A nanobody against a helical face of an HPt domain

A phenylalanine lay on the helical face of the target, an HPt domain-containing protein, among methionine, valine and leucine side chains bordered by charged residues. The binder was a nanobody, and both chains are numbered sequentially, without antibody numbering. All structures and binding outcomes here were computed from models, not measured.

Target sequence: MIYNLDKINEMAEGDMDFINSVISVFLDEVPQDLEGLEAALGQQNYEQVYQLAHKIKPNVDLLGMEQTRAVALQIETLGKNEANMNEIQAVFPVLKKDIHQVVSELKKDFNL

Starting nanobody: EVQLVESGGGLVQAGGSLRLSCVASGITIEDKFMAWYRQPPGNERDWVATIYYDLTFYADSVKGRFTVSRDNAKNTLYLQMNSLEPEDTATYYCWDRDNKIWGQGTLVTVSS

In the starting model, that phenylalanine, the target's Phe18, touched the binder's Phe33 in CDR1, Trp47 in the framework, and Thr50 and Phe57 in CDR2. Each mutant was made from the best design up to that point, the parent sequence, and compared with it.

Following the substitution of arginine 97 to phenylalanine in CDR3, the binder was predicted to bind more tightly. The arginine had formed a salt bridge with the target's Glu10 and leaned on its Met11. The ring touched both, while the binder's Phe33 lost the target's Leu62. Covering the methionine with an aromatic group was probably worth more than the ion pair. This mutant became the parent sequence.

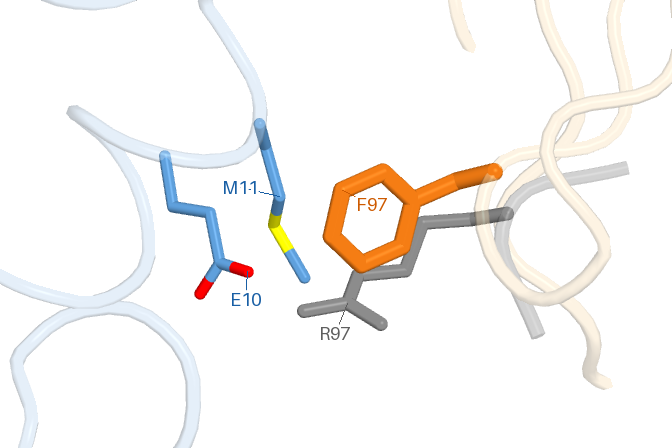
Arginine 97 to phenylalanine, with the old side chain in gray, the new one in orange and the target's Glu10 and Met11 in blue. Only one of the repeated predictions is pictured each time, with dashes for its possible hydrogen bonds; the text counts only contacts that most of the models share.

With phenylalanine 33 to aspartate in CDR1 and tyrosine 52 to asparagine in CDR2, the binder was expected to fall far behind its parent. Asp33 kept the target's Met11 but lost its Phe18. Asn52 kept the target's Leu62 but gave up Pro58 and a hydrogen bond to Asp61. Either small polar residue could have left hydrophobic surface uncovered, and the two effects could not be separated.

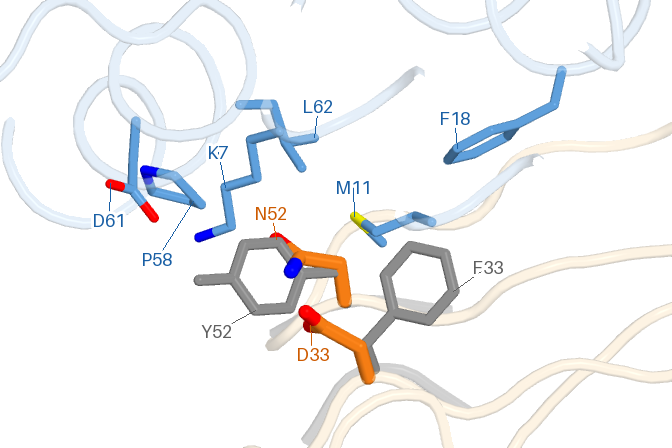
Phenylalanine 33 to aspartate and tyrosine 52 to asparagine, with the target's Met11, Phe18, Pro58, Asp61 and Leu62.

Applied alone, phenylalanine 33 to histidine was predicted to be detrimental to binding. Histidine still met the target's Met11 but no longer reached its Phe18. A polar ring was presumably a poorer neighbor for these nonpolar side chains.

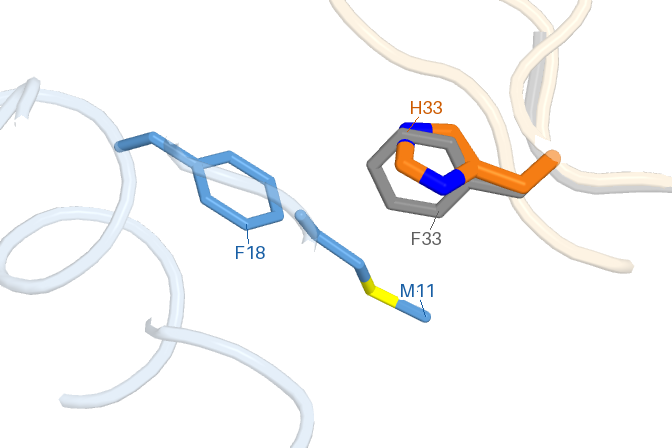
Phenylalanine 33 to histidine, with the target's Met11 and Phe18.

For leucine 55 to methionine in CDR2, the expected binding was much weaker than the parent's. Methionine retained leucine's contacts with the target's Pro58 and Asn59 and added its Leu62, and the binder's Tyr37 gained a hydrogen bond to the backbone of the target's Met11. The contacts did not explain the loss.

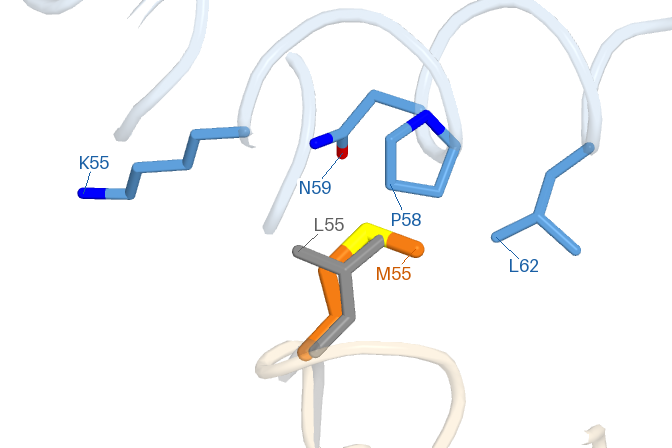
Leucine 55 to methionine, with the target's Lys55, Pro58, Asn59 and Leu62.

Aspartate 31 to asparagine in CDR1, together with threonine 50 to phenylalanine and tyrosine 53 to aspartate in CDR2, reduced the modeled affinity. Residue 31 had no lasting contact in either form. Where threonine had touched only the target's Phe18, Phe50 also reached Met11, Val22 and Leu62. However, Tyr53 had lain along the target's His54, Lys57 and Pro58, and Asp53 kept only the proline. That loss may have outweighed the gains, which included a hydrogen bond from the binder's Asp54 to the target's His54.

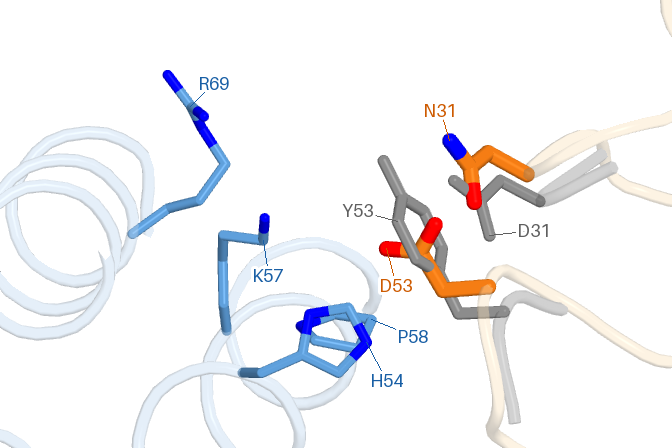
Tyrosine 53 to aspartate and aspartate 31 to asparagine, with the target's His54, Lys57, Pro58 and Arg69.

After aspartate 31 to asparagine, phenylalanine 33 to isoleucine and threonine 50 to phenylalanine, the binder was predicted to hold the target more tightly. Asn31 again made no lasting contact. Ile33 touched only the target's Met11, while Phe50 spread across its Met11, Phe18, Val22 and Leu62. The binder's Tyr37 and Asp60 gained backbone-mediated hydrogen bonds to the target's Met11 and Asp17, respectively. The new ring seemed to take over Phe18 from the binder's residues 33 and 57, although this mutant could not apportion the credit. All three substitutions were carried forward.

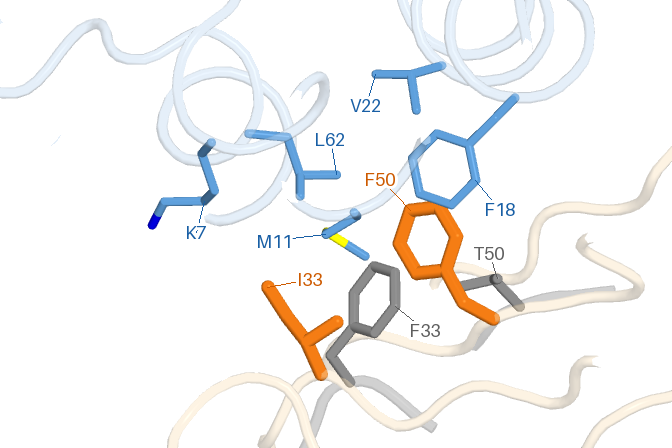
Threonine 50 to phenylalanine and phenylalanine 33 to isoleucine, with the target's Met11, Phe18, Val22 and Leu62.

Carrying tyrosine 53 to aspartate and, in CDR3, asparagine 99 to histidine, the binder was expected to underperform the new parent. Asp53 touched the target's His54 and Pro58 but lost its Lys57, and residue 99 stayed clear of the target in both forms. Removing the ring was the more visible change, but it was not isolated.

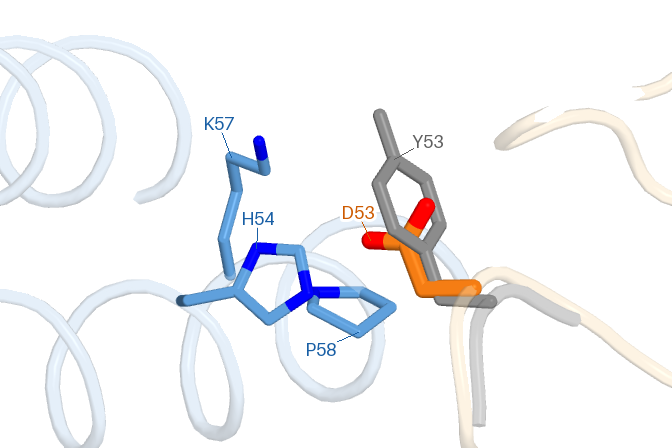
Tyrosine 53 to aspartate, with the target's His54, Lys57 and Pro58.

On its own, tyrosine 53 to glutamine was predicted to harm binding. Glutamine traded the ring's packing against the target's Lys57 for hydrogen bonds to that lysine and to His54, still touching Pro58. Elsewhere, the binder's Asp60 lost its backbone bond to the target's Asp17. Hydrogen bonds at an exposed edge compete with water, which may be why these did not pay.

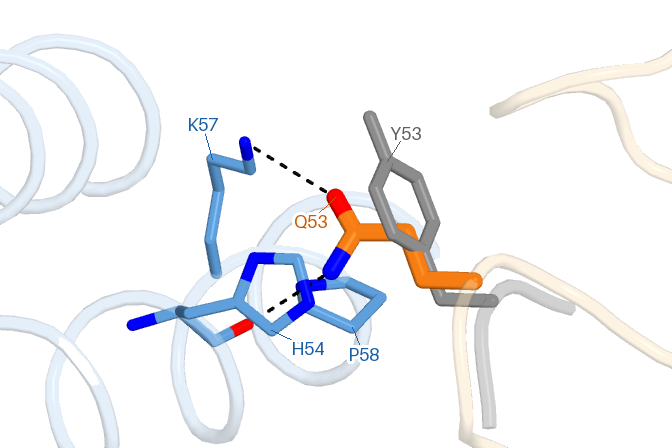
Tyrosine 53 to glutamine, with the target's His54, Lys57 and Pro58.

For the reversion of phenylalanine 50 to threonine, the expected binding was weaker than the parent's. Threonine kept only the target's Phe18 and let go of Met11, Val22 and Leu62. The binder's Phe57 regained the target's Phe18 and Ser21, evidently without making up the difference. This isolated the value of Phe50, most likely as a bridge across the hydrophobic patch.

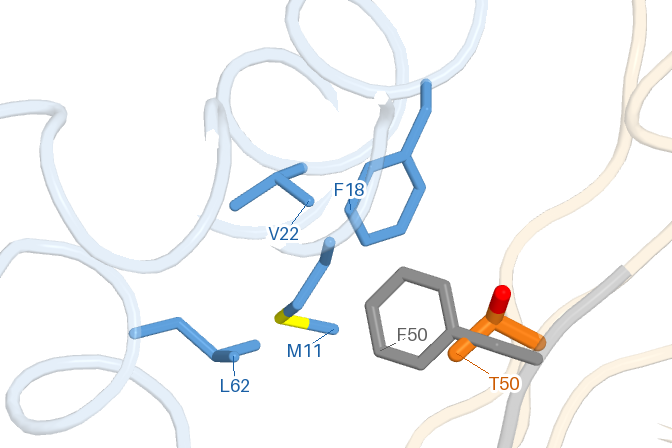
Phenylalanine 50 to threonine, with the target's Met11, Phe18, Val22 and Leu62.

Phenylalanine 57 to aspartate in CDR2, combined with phenylalanine 97 to isoleucine, sharply reduced the modeled affinity. Asp57 hydrogen-bonded to the target's Ser21 and still touched its Val25, but lost Val22 and Leu62. Ile97 kept the target's Glu10 and Met11 and lost its Lys7. A carboxylate beside the valines was a plausible culprit, though both rings had gone and neighboring contacts had shifted too.

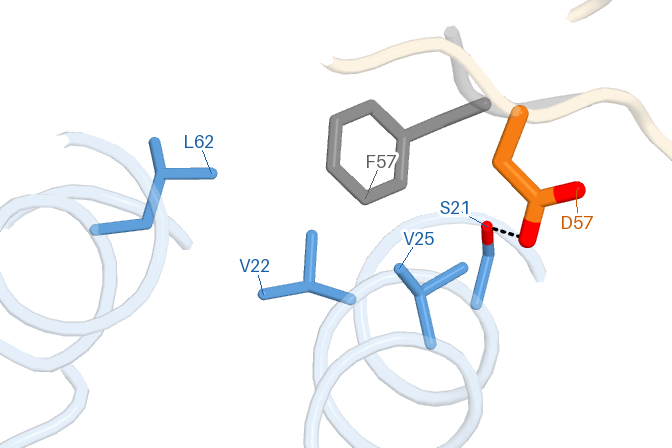
Phenylalanine 57 to aspartate, with the target's Ser21, Val22, Val25 and Leu62.

Following glutamate 30 to lysine in CDR1 and asparagine 99 to histidine, the binder was predicted to bind about as tightly as its parent. Neither position engaged the target before or after, which fitted the result. A new hydrogen bond from the binder's Tyr53 to the target's Lys57 made no evident difference, and the parent was retained.

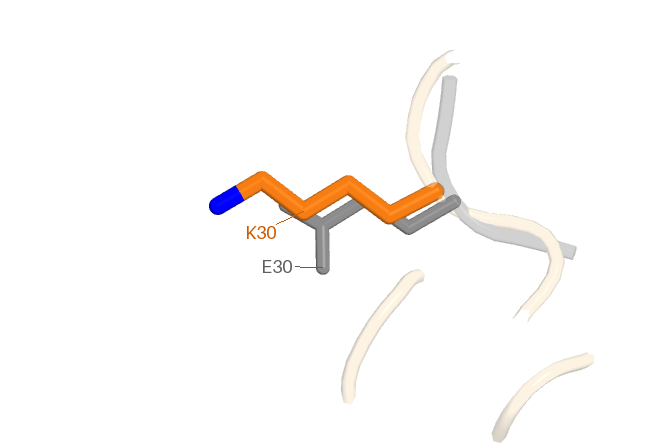
Glutamate 30 to lysine, with no target residue close enough to be drawn.

With lysine 32 to aspartate in CDR1 and tyrosine 53 to aspartate, the binder was expected to outbind its parent. Residue 32 made no lasting contact, and Asp53 kept only the target's His54, to which the binder's Asp54 now hydrogen-bonded. The binder's Phe97 exchanged the target's Lys7 and Glu10 for its Phe18. Asp53 had appeared in two mutants that lost ground, so its effect may have depended on its company. A more acidic surface could have suited the target's nearby lysines, but the contacts did not establish this. Both substitutions entered the parent sequence.

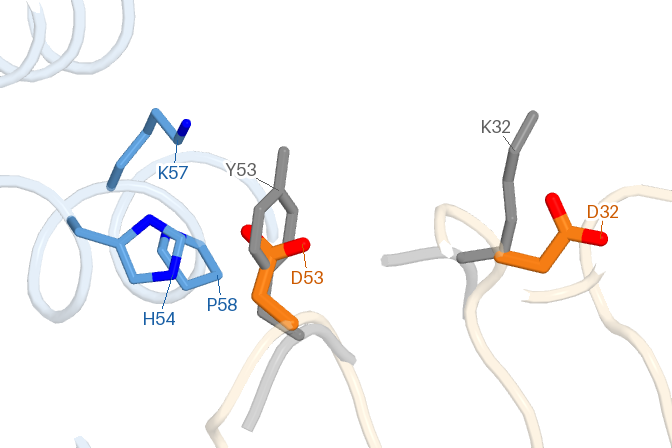
Tyrosine 53 to aspartate and lysine 32 to aspartate, with the target's His54, Lys57 and Pro58.

Applied together, isoleucine 33 to alanine, aspartate 54 to serine in CDR2 and phenylalanine 97 to leucine were predicted to be detrimental. Ala33 only grazed the target's Met11, Ser54 lost the hydrogen bond to the target's His54, and Leu97 kept the target's Met11 but not its Phe18. Each side chain had shrunk, and any of them could have loosened the fit.

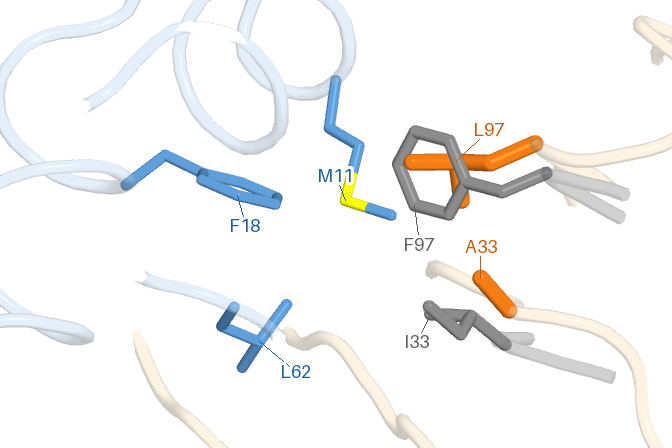
Phenylalanine 97 to leucine and isoleucine 33 to alanine, with the target's Met11, Phe18 and Leu62.

For phenylalanine 57 to tyrosine, the expected binding was far weaker than the parent's. Tyrosine kept the target's Val22, Val25 and Leu62 and added its Ser21. The binder's Phe97 lost the target's Phe18, while its Lys100 gained a salt bridge to the target's Glu10. These changes hardly accounted for so large a drop. The hydroxyl may have been crowded, or buried without a partner.

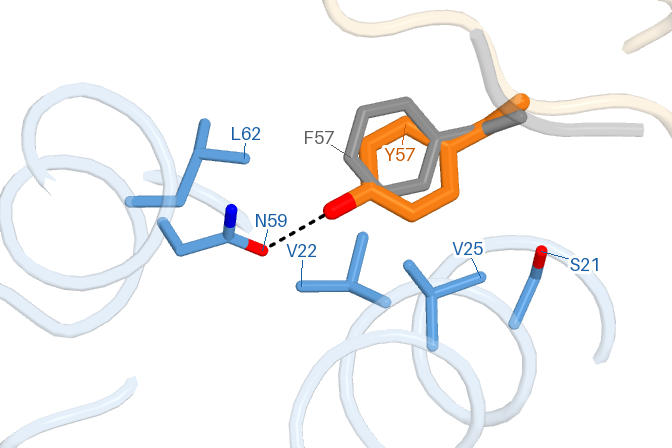
Phenylalanine 57 to tyrosine, with the target's Ser21, Val22, Val25 and Leu62.

Aspartate 53 to tyrosine, aspartate 54 to glycine and phenylalanine 97 to arginine jointly lowered the modeled affinity. Tyr53 recovered the target's Lys57 and Pro58, but Gly54 lost the bond to the target's His54. Arg97 restored the salt bridge with the target's Glu10, yet left Phe18 and brought its charge close to Lys7. The result agreed with the earlier preference for a ring at position 97, without isolating it.

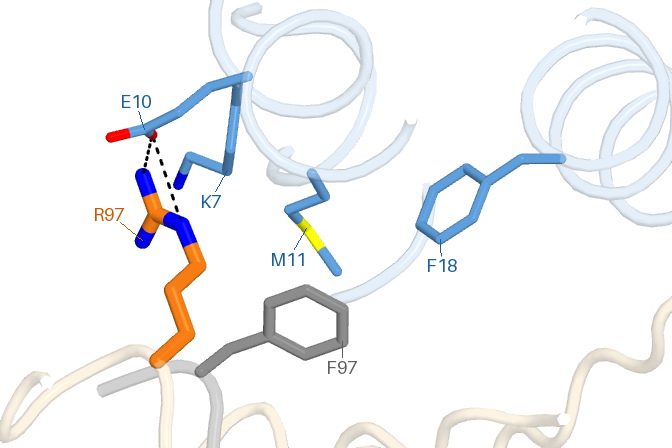
Phenylalanine 97 to arginine, with the target's Lys7, Glu10, Met11 and Phe18.

Following phenylalanine 97 to lysine alone, the binder was predicted to bind much less tightly. Lysine touched the target's Lys7 and Met11, lost its Phe18 and made no salt bridge with Glu10. A new ion pair between the binder's Arg45 and the target's Glu13 did not rescue it. A flexible, charged chain was probably a poor cover for this hydrophobic spot.

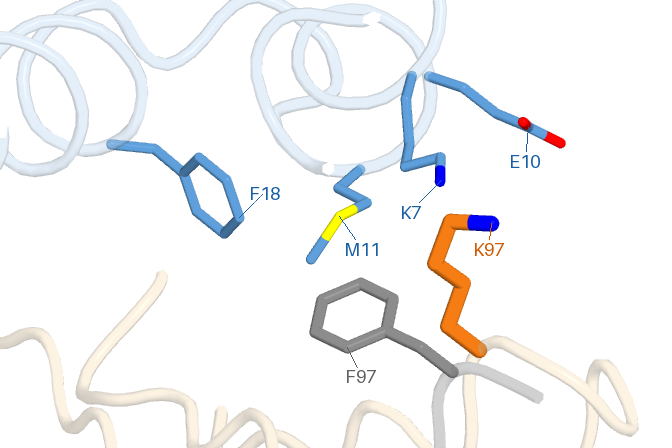
Phenylalanine 97 to lysine, with the target's Lys7, Glu10, Met11 and Phe18.

The best design was therefore the parent carrying Asn31, Asp32, Ile33, Phe50, Asp53 and Phe97. It was predicted to bind far better than the starting nanobody, and its interface was modeled with confidence.

Final nanobody: EVQLVESGGGLVQAGGSLRLSCVASGITIENDIMAWYRQPPGNERDWVAFIYDDLTFYADSVKGRFTVSRDNAKNTLYLQMNSLEPEDTATYYCWDFDNKIWGQGTLVTVSS

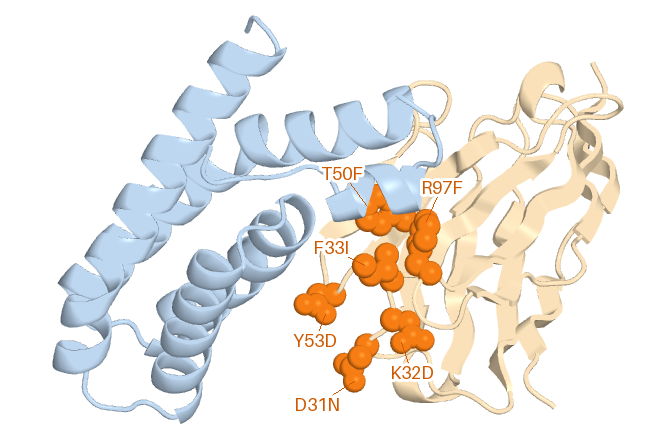
The final complex, with the target in pale blue, the binder in pale orange and side chains that differ from the start as orange spheres.

Overall, the predictions favored hydrophobic cover for the target's Met11, Phe18, Val22, Val25 and Leu62. Phenylalanines at binder positions 50, 57 and 97 supplied most of it, with Ile33 against the methionine. The preferred design also kept the binder's Trp47 against the target's Phe18, its Leu55 against the target's Pro58, and its Tyr52 hydrogen-bonded to the target's Asp61. At the edge by the target's His54, aspartates at binder positions 53 and 54 were favored, though Asp53 came out ahead only alongside Asp32.

The predictions argued against histidine at binder position 33, threonine at 50 and positive charge at 97, and strongly against even the conservative methionine at 55 or tyrosine at 57. They favored a close nonpolar fit at the center of the site over added hydrogen bonds or salt bridges around it.